Q: The target is a YlbF family regulator from Bacillales: MEHYTNTEMIVSEDILAQAKELAELISNSNEVQFFQKAEAQIASNDHIQTIISAIKKKQKEIVAFESFQNKKMVDKIEKEIEELQEQLDAIPIVNEFRQSQEDINYLLQLVMSVIRDTVSEKIAVEDGKTE

The starting design, our first baseline, is a 94-residue minibinder: SLDKLITIIIGALIIAYFLEKAEKENPSFYMLLAILLLDFVVKVREETDDELAKKIEKEAKKLVEEKLKKLEKENEDNNTFAATMWRYGQIVAQ

The predicted pose of the binder on its target:
């Protein structure tokens, strides 16, 4: 798709090409491979799937009780969701999945920090103004 | 100030790219990337008072919110997506 804001159309082809290369670099990283392995293990674990399904059902119930203005039931169901989330988080592969997400976050922050530093350096050279 | 504005513009463009990929491929992964990049963009925006930077951050957040809602409907059966969004979807709600 090519229809985006006029601001996006002003952006040079080099920046868009670099964004695509960045996305591909991240997609091929060890952090992503680990994420995909954890994702597959979660998808095949019946116990984990049962807990997630229970949480999803209770989240739908909260929406219904909020529409009825039944705060007592909303508070009860929120506590039940917290208990289920604690059970889920206690499972080792779920912790590995969470860790993989944090590793991806760290990778992304490192890449974006390099981009930020490169932009800052380029602006300083072109402007000749250091203050 | 100018470097922060340009960094935010670049971040918003990469977010838009990730949001397009999330519809076509691996929604859990690309949605995660978009949300995490939005968090980075917000942190950089907080370092500047530039009004254009504020506008661009606001538009990026709106795009992420709209895509998240759409993908949540389309991926109701994807438990990995649900688990990811519980943890990181709060960033969008700010």
């Amino acid at each position: 798709m090519e229809h985006y804001t006029n601001t996006e159309m002003i952006v040079s082809e080099d920046i868009l090409a670099q964004a695509k290369e960045l996305a591909e670099l991240i997609s091929n990283s060890n952090e992503v491979q680990f994420f995909q392995k954890a994702e597959a293990q979660i998808a095949s674990n019946d116990h984990i799937q049962t807990i997630i399904s229970a949480i999803k059902k209770k989240q739908k119930e909260i929406v219904a009780f909020e529409s009825f203005q039944n705060k007592k039931m909303v508070d009860k169901i929120e506590k039940e969701i917290e208990e289920l989330q604690e059970q889920l988080d206690a499972i080792p592969i779920v912790n590995e999945f969470r860790q993989s997400q944090e590793d991806i976050n760290y990778l992304l922050q490192l890449v974006m920090s390099v981009i930020r530093d490169t932009v800052s350096e380029k602006i300083a050279v072109e402007d000749g103004k250091t203050e | 100030s100018l470097d922060k504005l340009i960094t935010i513009i670049i971040g918003a463009l990469i977010i838009a790219y990730f949001l397009e990929k999330a519809e076509k491929e691996n929604p859990s992964f690309y949605m995660l990337l978009a949300i995490l990049l939005l968090d980075f963009v917000v942190k950089v925006r907080e370092e500047t008072d530039d009004e254009l930077a504020k506008k661009i951050e606001k538009e990026a957040k709106k795009l992420v919110e709209e895509k998240l809602k759409k993908l949540e409907k389309e991926n109701e059966d994807n438990n990995t997506f649900a688990a990811t969004m519980w943890r990181y979807g709060q960033i969008v709600a700010q």

Where do they meet?

A: Binder helices 1 and 2 cover a helical target surface including I15, A19, F35 and M112, while helix 4 lies against target I52, F97 and Q101. All structures and binding effects here are computed, not measured.

Q: How does binding shift with L33W and W86L together?

A: Sharply downward, in the prediction. Binder L33 rests on target I26, while W86 meets target I52 and I55 and hydrogen-bonds to Q59. The variant has no reliable pose, so neither mutation can be singled out.

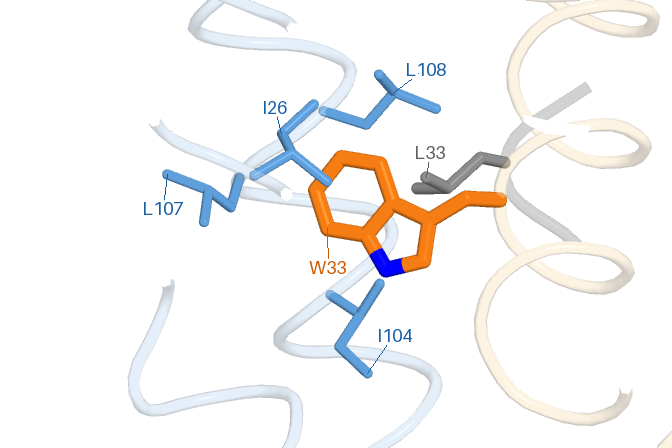
L33W near target I26, I104, L107 and L108, with the old side chain gray, the new orange and target residues blue. Here and below, any dashes link polar atoms that lie close in one sampled model; the text goes by what most predictions agree on, which may be fewer bonds.

Q: What does N79D do to affinity?

A: It lowers predicted affinity. Asparagine hydrogen-bonds to target Q49 and K56 and touches I52; aspartate holds no lasting contact. The amide, which can donate hydrogen bonds as well as accept them, probably matters.

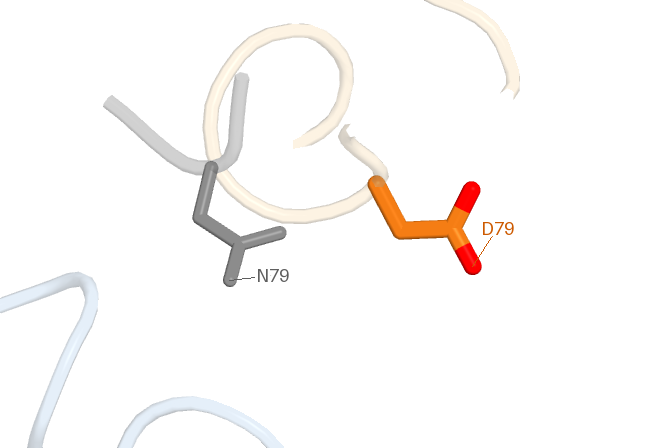
N79D, with the old binder overlaid on the new pose.

Q: Suppose L32V were present. Would the binder be poorer?

A: Yes, it is predicted to be. Leucine spans target F35, Q101 and I104, whereas valine, apparently too short, reaches only F35.

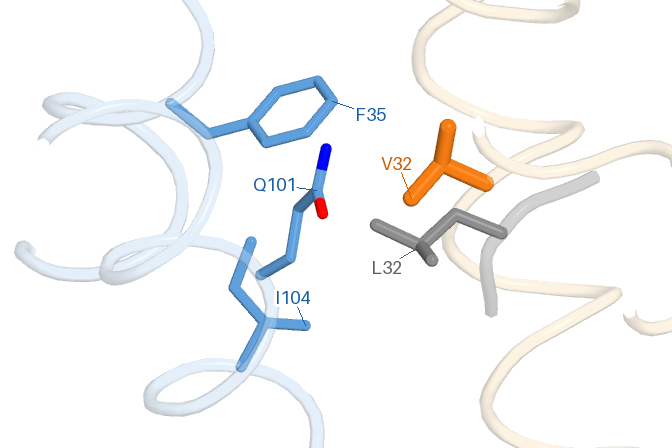
L32V beside target F35, Q101 and I104.

Q: Is D3M favourable for binding?

A: No, strongly unfavourable as modelled. Aspartate hydrogen-bonds to target S120, a role methionine suits poorly. That may explain it, but there is no trustworthy new pose to compare.

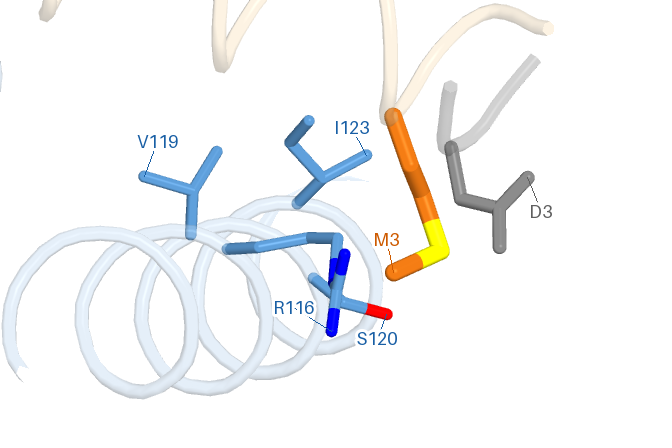
D3M near target R116, V119, S120 and I123.

Q: Does L37M improve on the baseline?

A: No, predicted binding declines. Both side chains touch target M112, although binder L33 loses target I26. The contacts offer no clear cause.

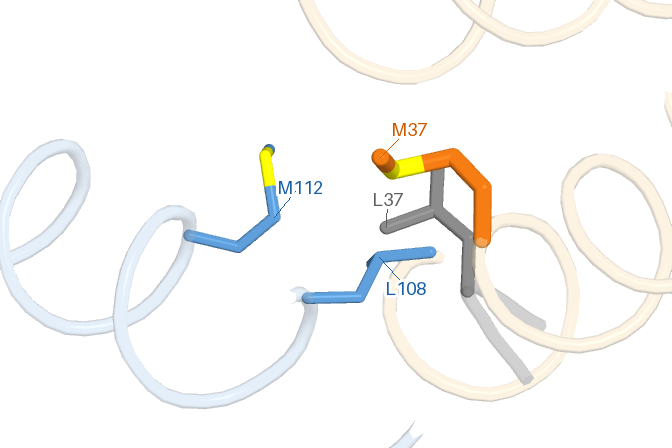
L37M beside target L108 and M112.

Q: Does binding shift with E47D?

A: Not appreciably, in the prediction. The shorter aspartate loses glutamate's salt bridge to target R116, suggesting that this pairing contributes little.

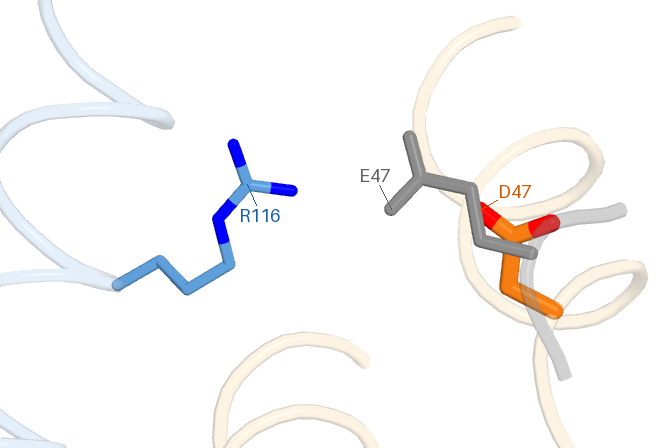
E47D near target R116.

Q: Tell me what F18I does to affinity.

A: It leaves predicted affinity about unchanged. Phenylalanine rests against target A23 and isoleucine only grazes it, so the ring seems dispensable. The starting design remains the baseline.

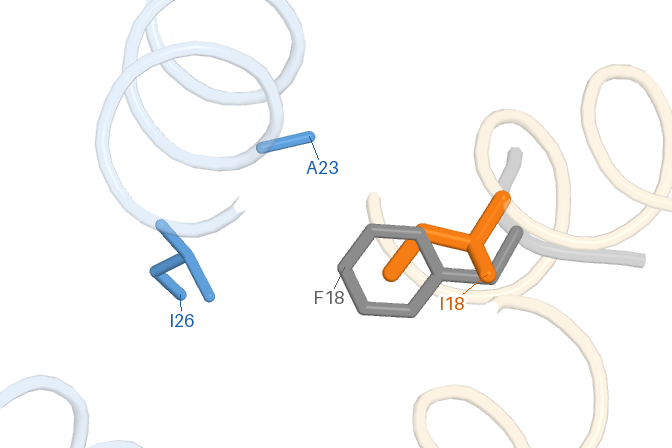
F18I beside target A23 and I26.

Q: Would I10L with A83L make a poorer binder?

A: No, a better one by prediction, and both enter the baseline. Binder L10 keeps target I15 and I115 and adds A19. At binder position 83, alanine has no stable contact, while leucine reaches target I42, L88 and F97. Filling that hydrophobic patch plausibly helps, but the two effects cannot be separated.

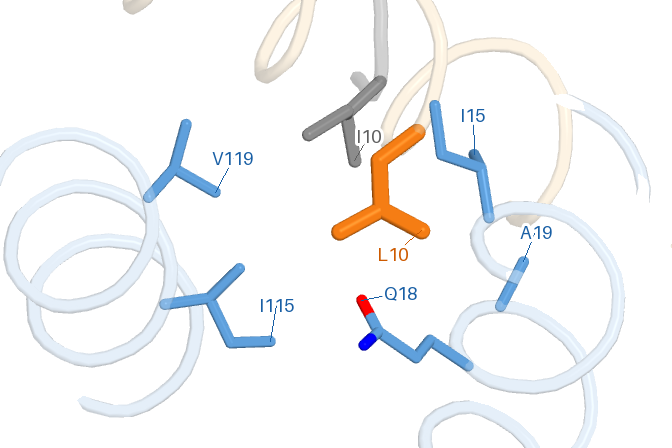
I10L among target I15, A19 and I115.

Q: Is L32F with N78D favourable?

A: Neutral as computed, so neither is kept. Phenylalanine retains target F35 and Q101 and adds I104, fitting the idea that this position needs at least leucine's reach. Binder residue 78, in a loop, only brushes target K56 either way.

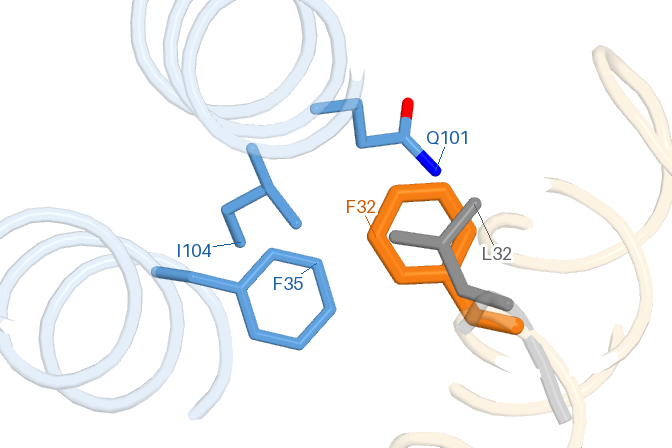
L32F beside target F35, Q101 and I104.

Q: Compared with the baseline, does F40K improve binding?

A: Yes, predicted binding improves, and K40 is carried forward. Lysine preserves phenylalanine's contacts with target Q109 and M112 and adds a hydrogen bond to N105. A hydrocarbon stem with a polar tip seems to suit this mixed surface.

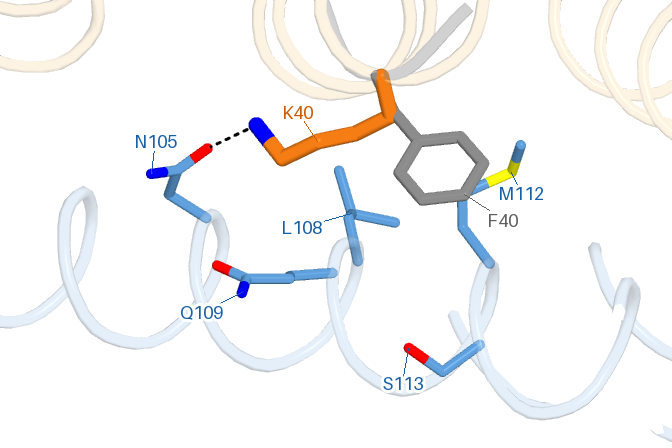
F40K among target N105, Q109 and M112.

Q: How does binding shift, if at all, with Y88N?

A: Downward, as modelled. In this baseline tyrosine only skims target Q101, and asparagine makes no lasting contact. The pose moves, and binder L33, L36 and E76 lose contacts, so the ring may help position the binder indirectly.

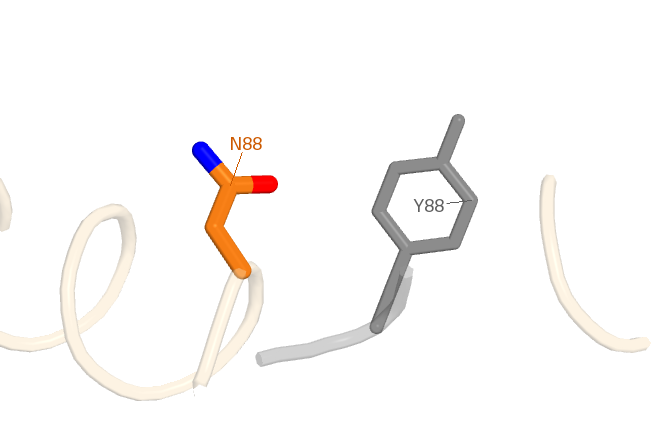
Y88N, with the old binder overlaid on the new pose.

Q: What does E47W do to affinity?

A: Predicted affinity stays about level, and E47 remains. Tryptophan gives up the salt bridge to target R116 without finding another partner, again suggesting that the bridge is optional.

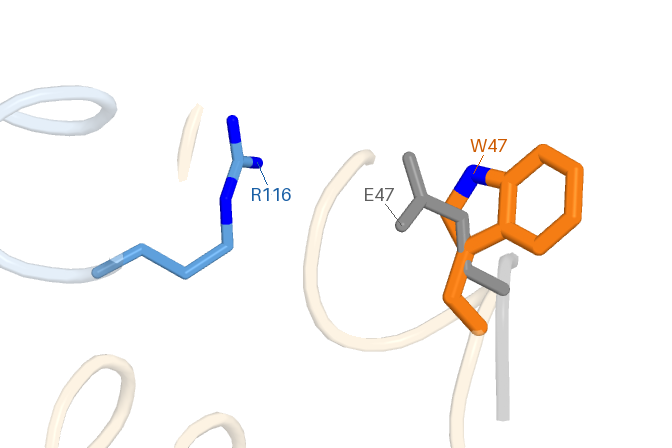
E47W near target R116.

Q: Suppose V41I were present. Would binding suffer?

A: No, it is expected to be about as good. Isoleucine's extra carbon turns a glancing contact with target M112 into a fuller one, without evident benefit. V41 stays.

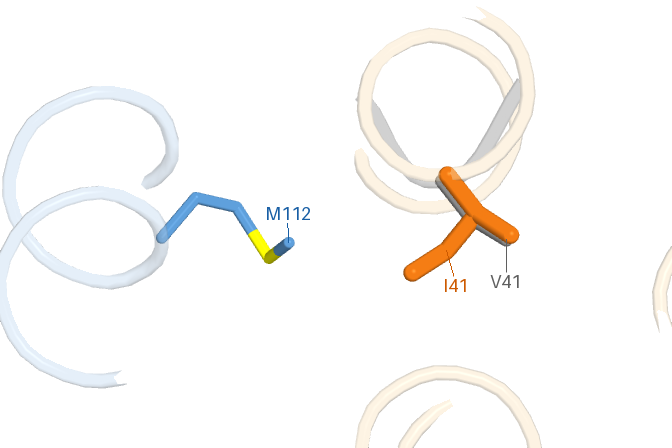
V41I beside target M112.

Q: Is T84Y a favourable mutation?

A: No, it is predicted to be unfavourable. Tyrosine keeps target F35 and F97 and hydrogen-bonds to E39, but a backbone hydrogen bond with target Q101 disappears. Binder I91 also loses target Q101, E102 and N105, so the bulky ring may displace that end of helix 4.

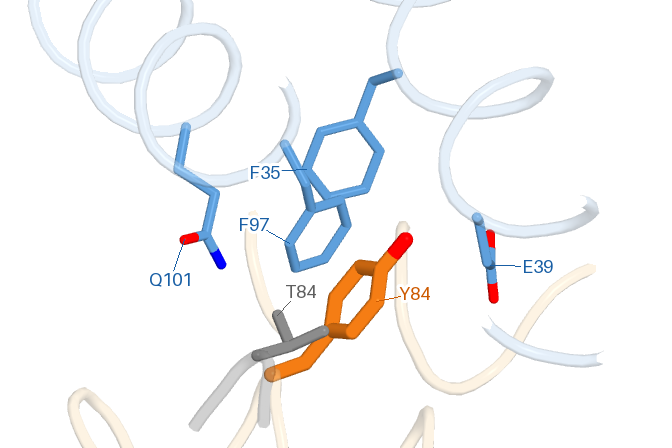
T84Y among target F35, E39, F97 and Q101.

Q: Does the variant with L10M and N26M improve binding?

A: No, computed binding is on a par, and neither is kept. Binder M10 adds target Q18 to leucine's contacts. In the loop, binder residue 26 trades a hydrogen bond to target E39 for contact with Q36. The effects could be small or could cancel.

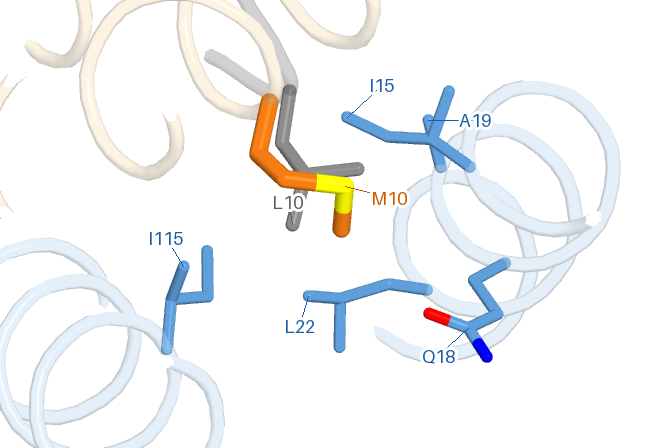
L10M among target I15, Q18, A19 and I115.

Q: How does binding respond to L33I?

A: It hardly shifts in the prediction, so L33 stays. The side chain moves from target I26 to L108, apparently an even exchange of hydrophobic partners.

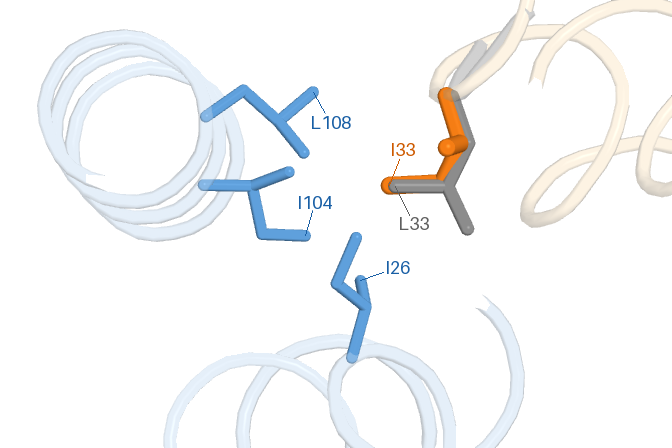
L33I near target I26, I104 and L108.

Q: Tell me what F29L does to affinity.

A: It raises predicted affinity and joins the baseline. Leucine keeps phenylalanine's contacts with target V32 and F35 and adds Q36, while binder L10 gains target L22. The smaller side chain may fit this helix more comfortably, although binder L33 and L36 each lose a hydrophobic partner.

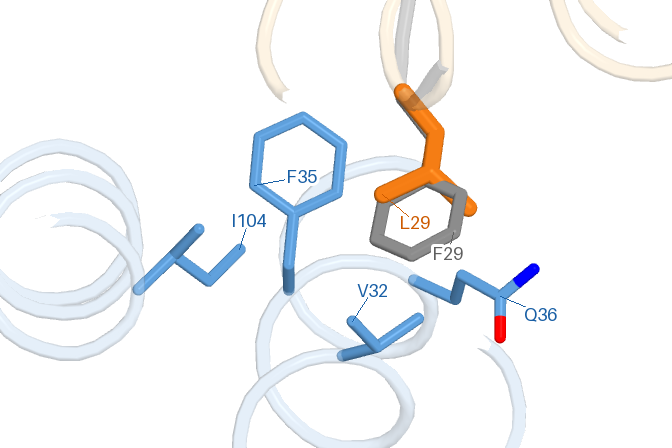
F29L beside target V32, F35 and Q36.

Q: Which variant ranks best overall?

A: The one carrying I10L, F29L, F40K and A83L, predicted to bind far better than the start: SLDKLITIILGALIIAYFLEKAEKENPSLYMLLAILLLDKVVKVREETDDELAKKIEKEAKKLVEEKLKKLEKENEDNNTFALTMWRYGQIVAQ

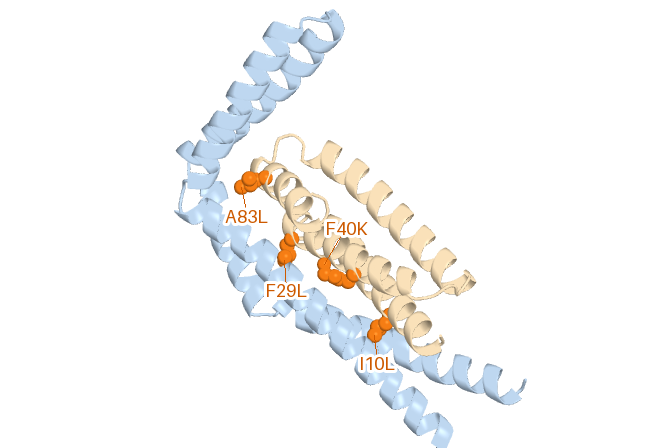
The final complex, with the target pale blue, the binder pale orange and side chains that differ from the start as orange spheres.

Q: What does this target want from a binder?

A: The predictions favour medium-sized hydrophobic side chains on its nonpolar patches: binder L29 against target V32 and F35, and, as a pair, binder L10 against target I15, A19 and I115 with binder L83 against target I42 and F97. Binder position 32 appears to need leucine's reach or more.

They also favour particular polar groups: binder D3 at target S120, K40 at target N105, and the N79 amide at target Q49 and K56. Binder position 84 does better with compact threonine, and 88 with its aromatic ring.

The mutations they argue against are D3M, L32V, L37M, N79D, T84Y, Y88N, and L33W combined with W86L. Binder positions 18, 33 and 41 tolerate isoleucine, and position 47 can give up its salt bridge at little predicted cost.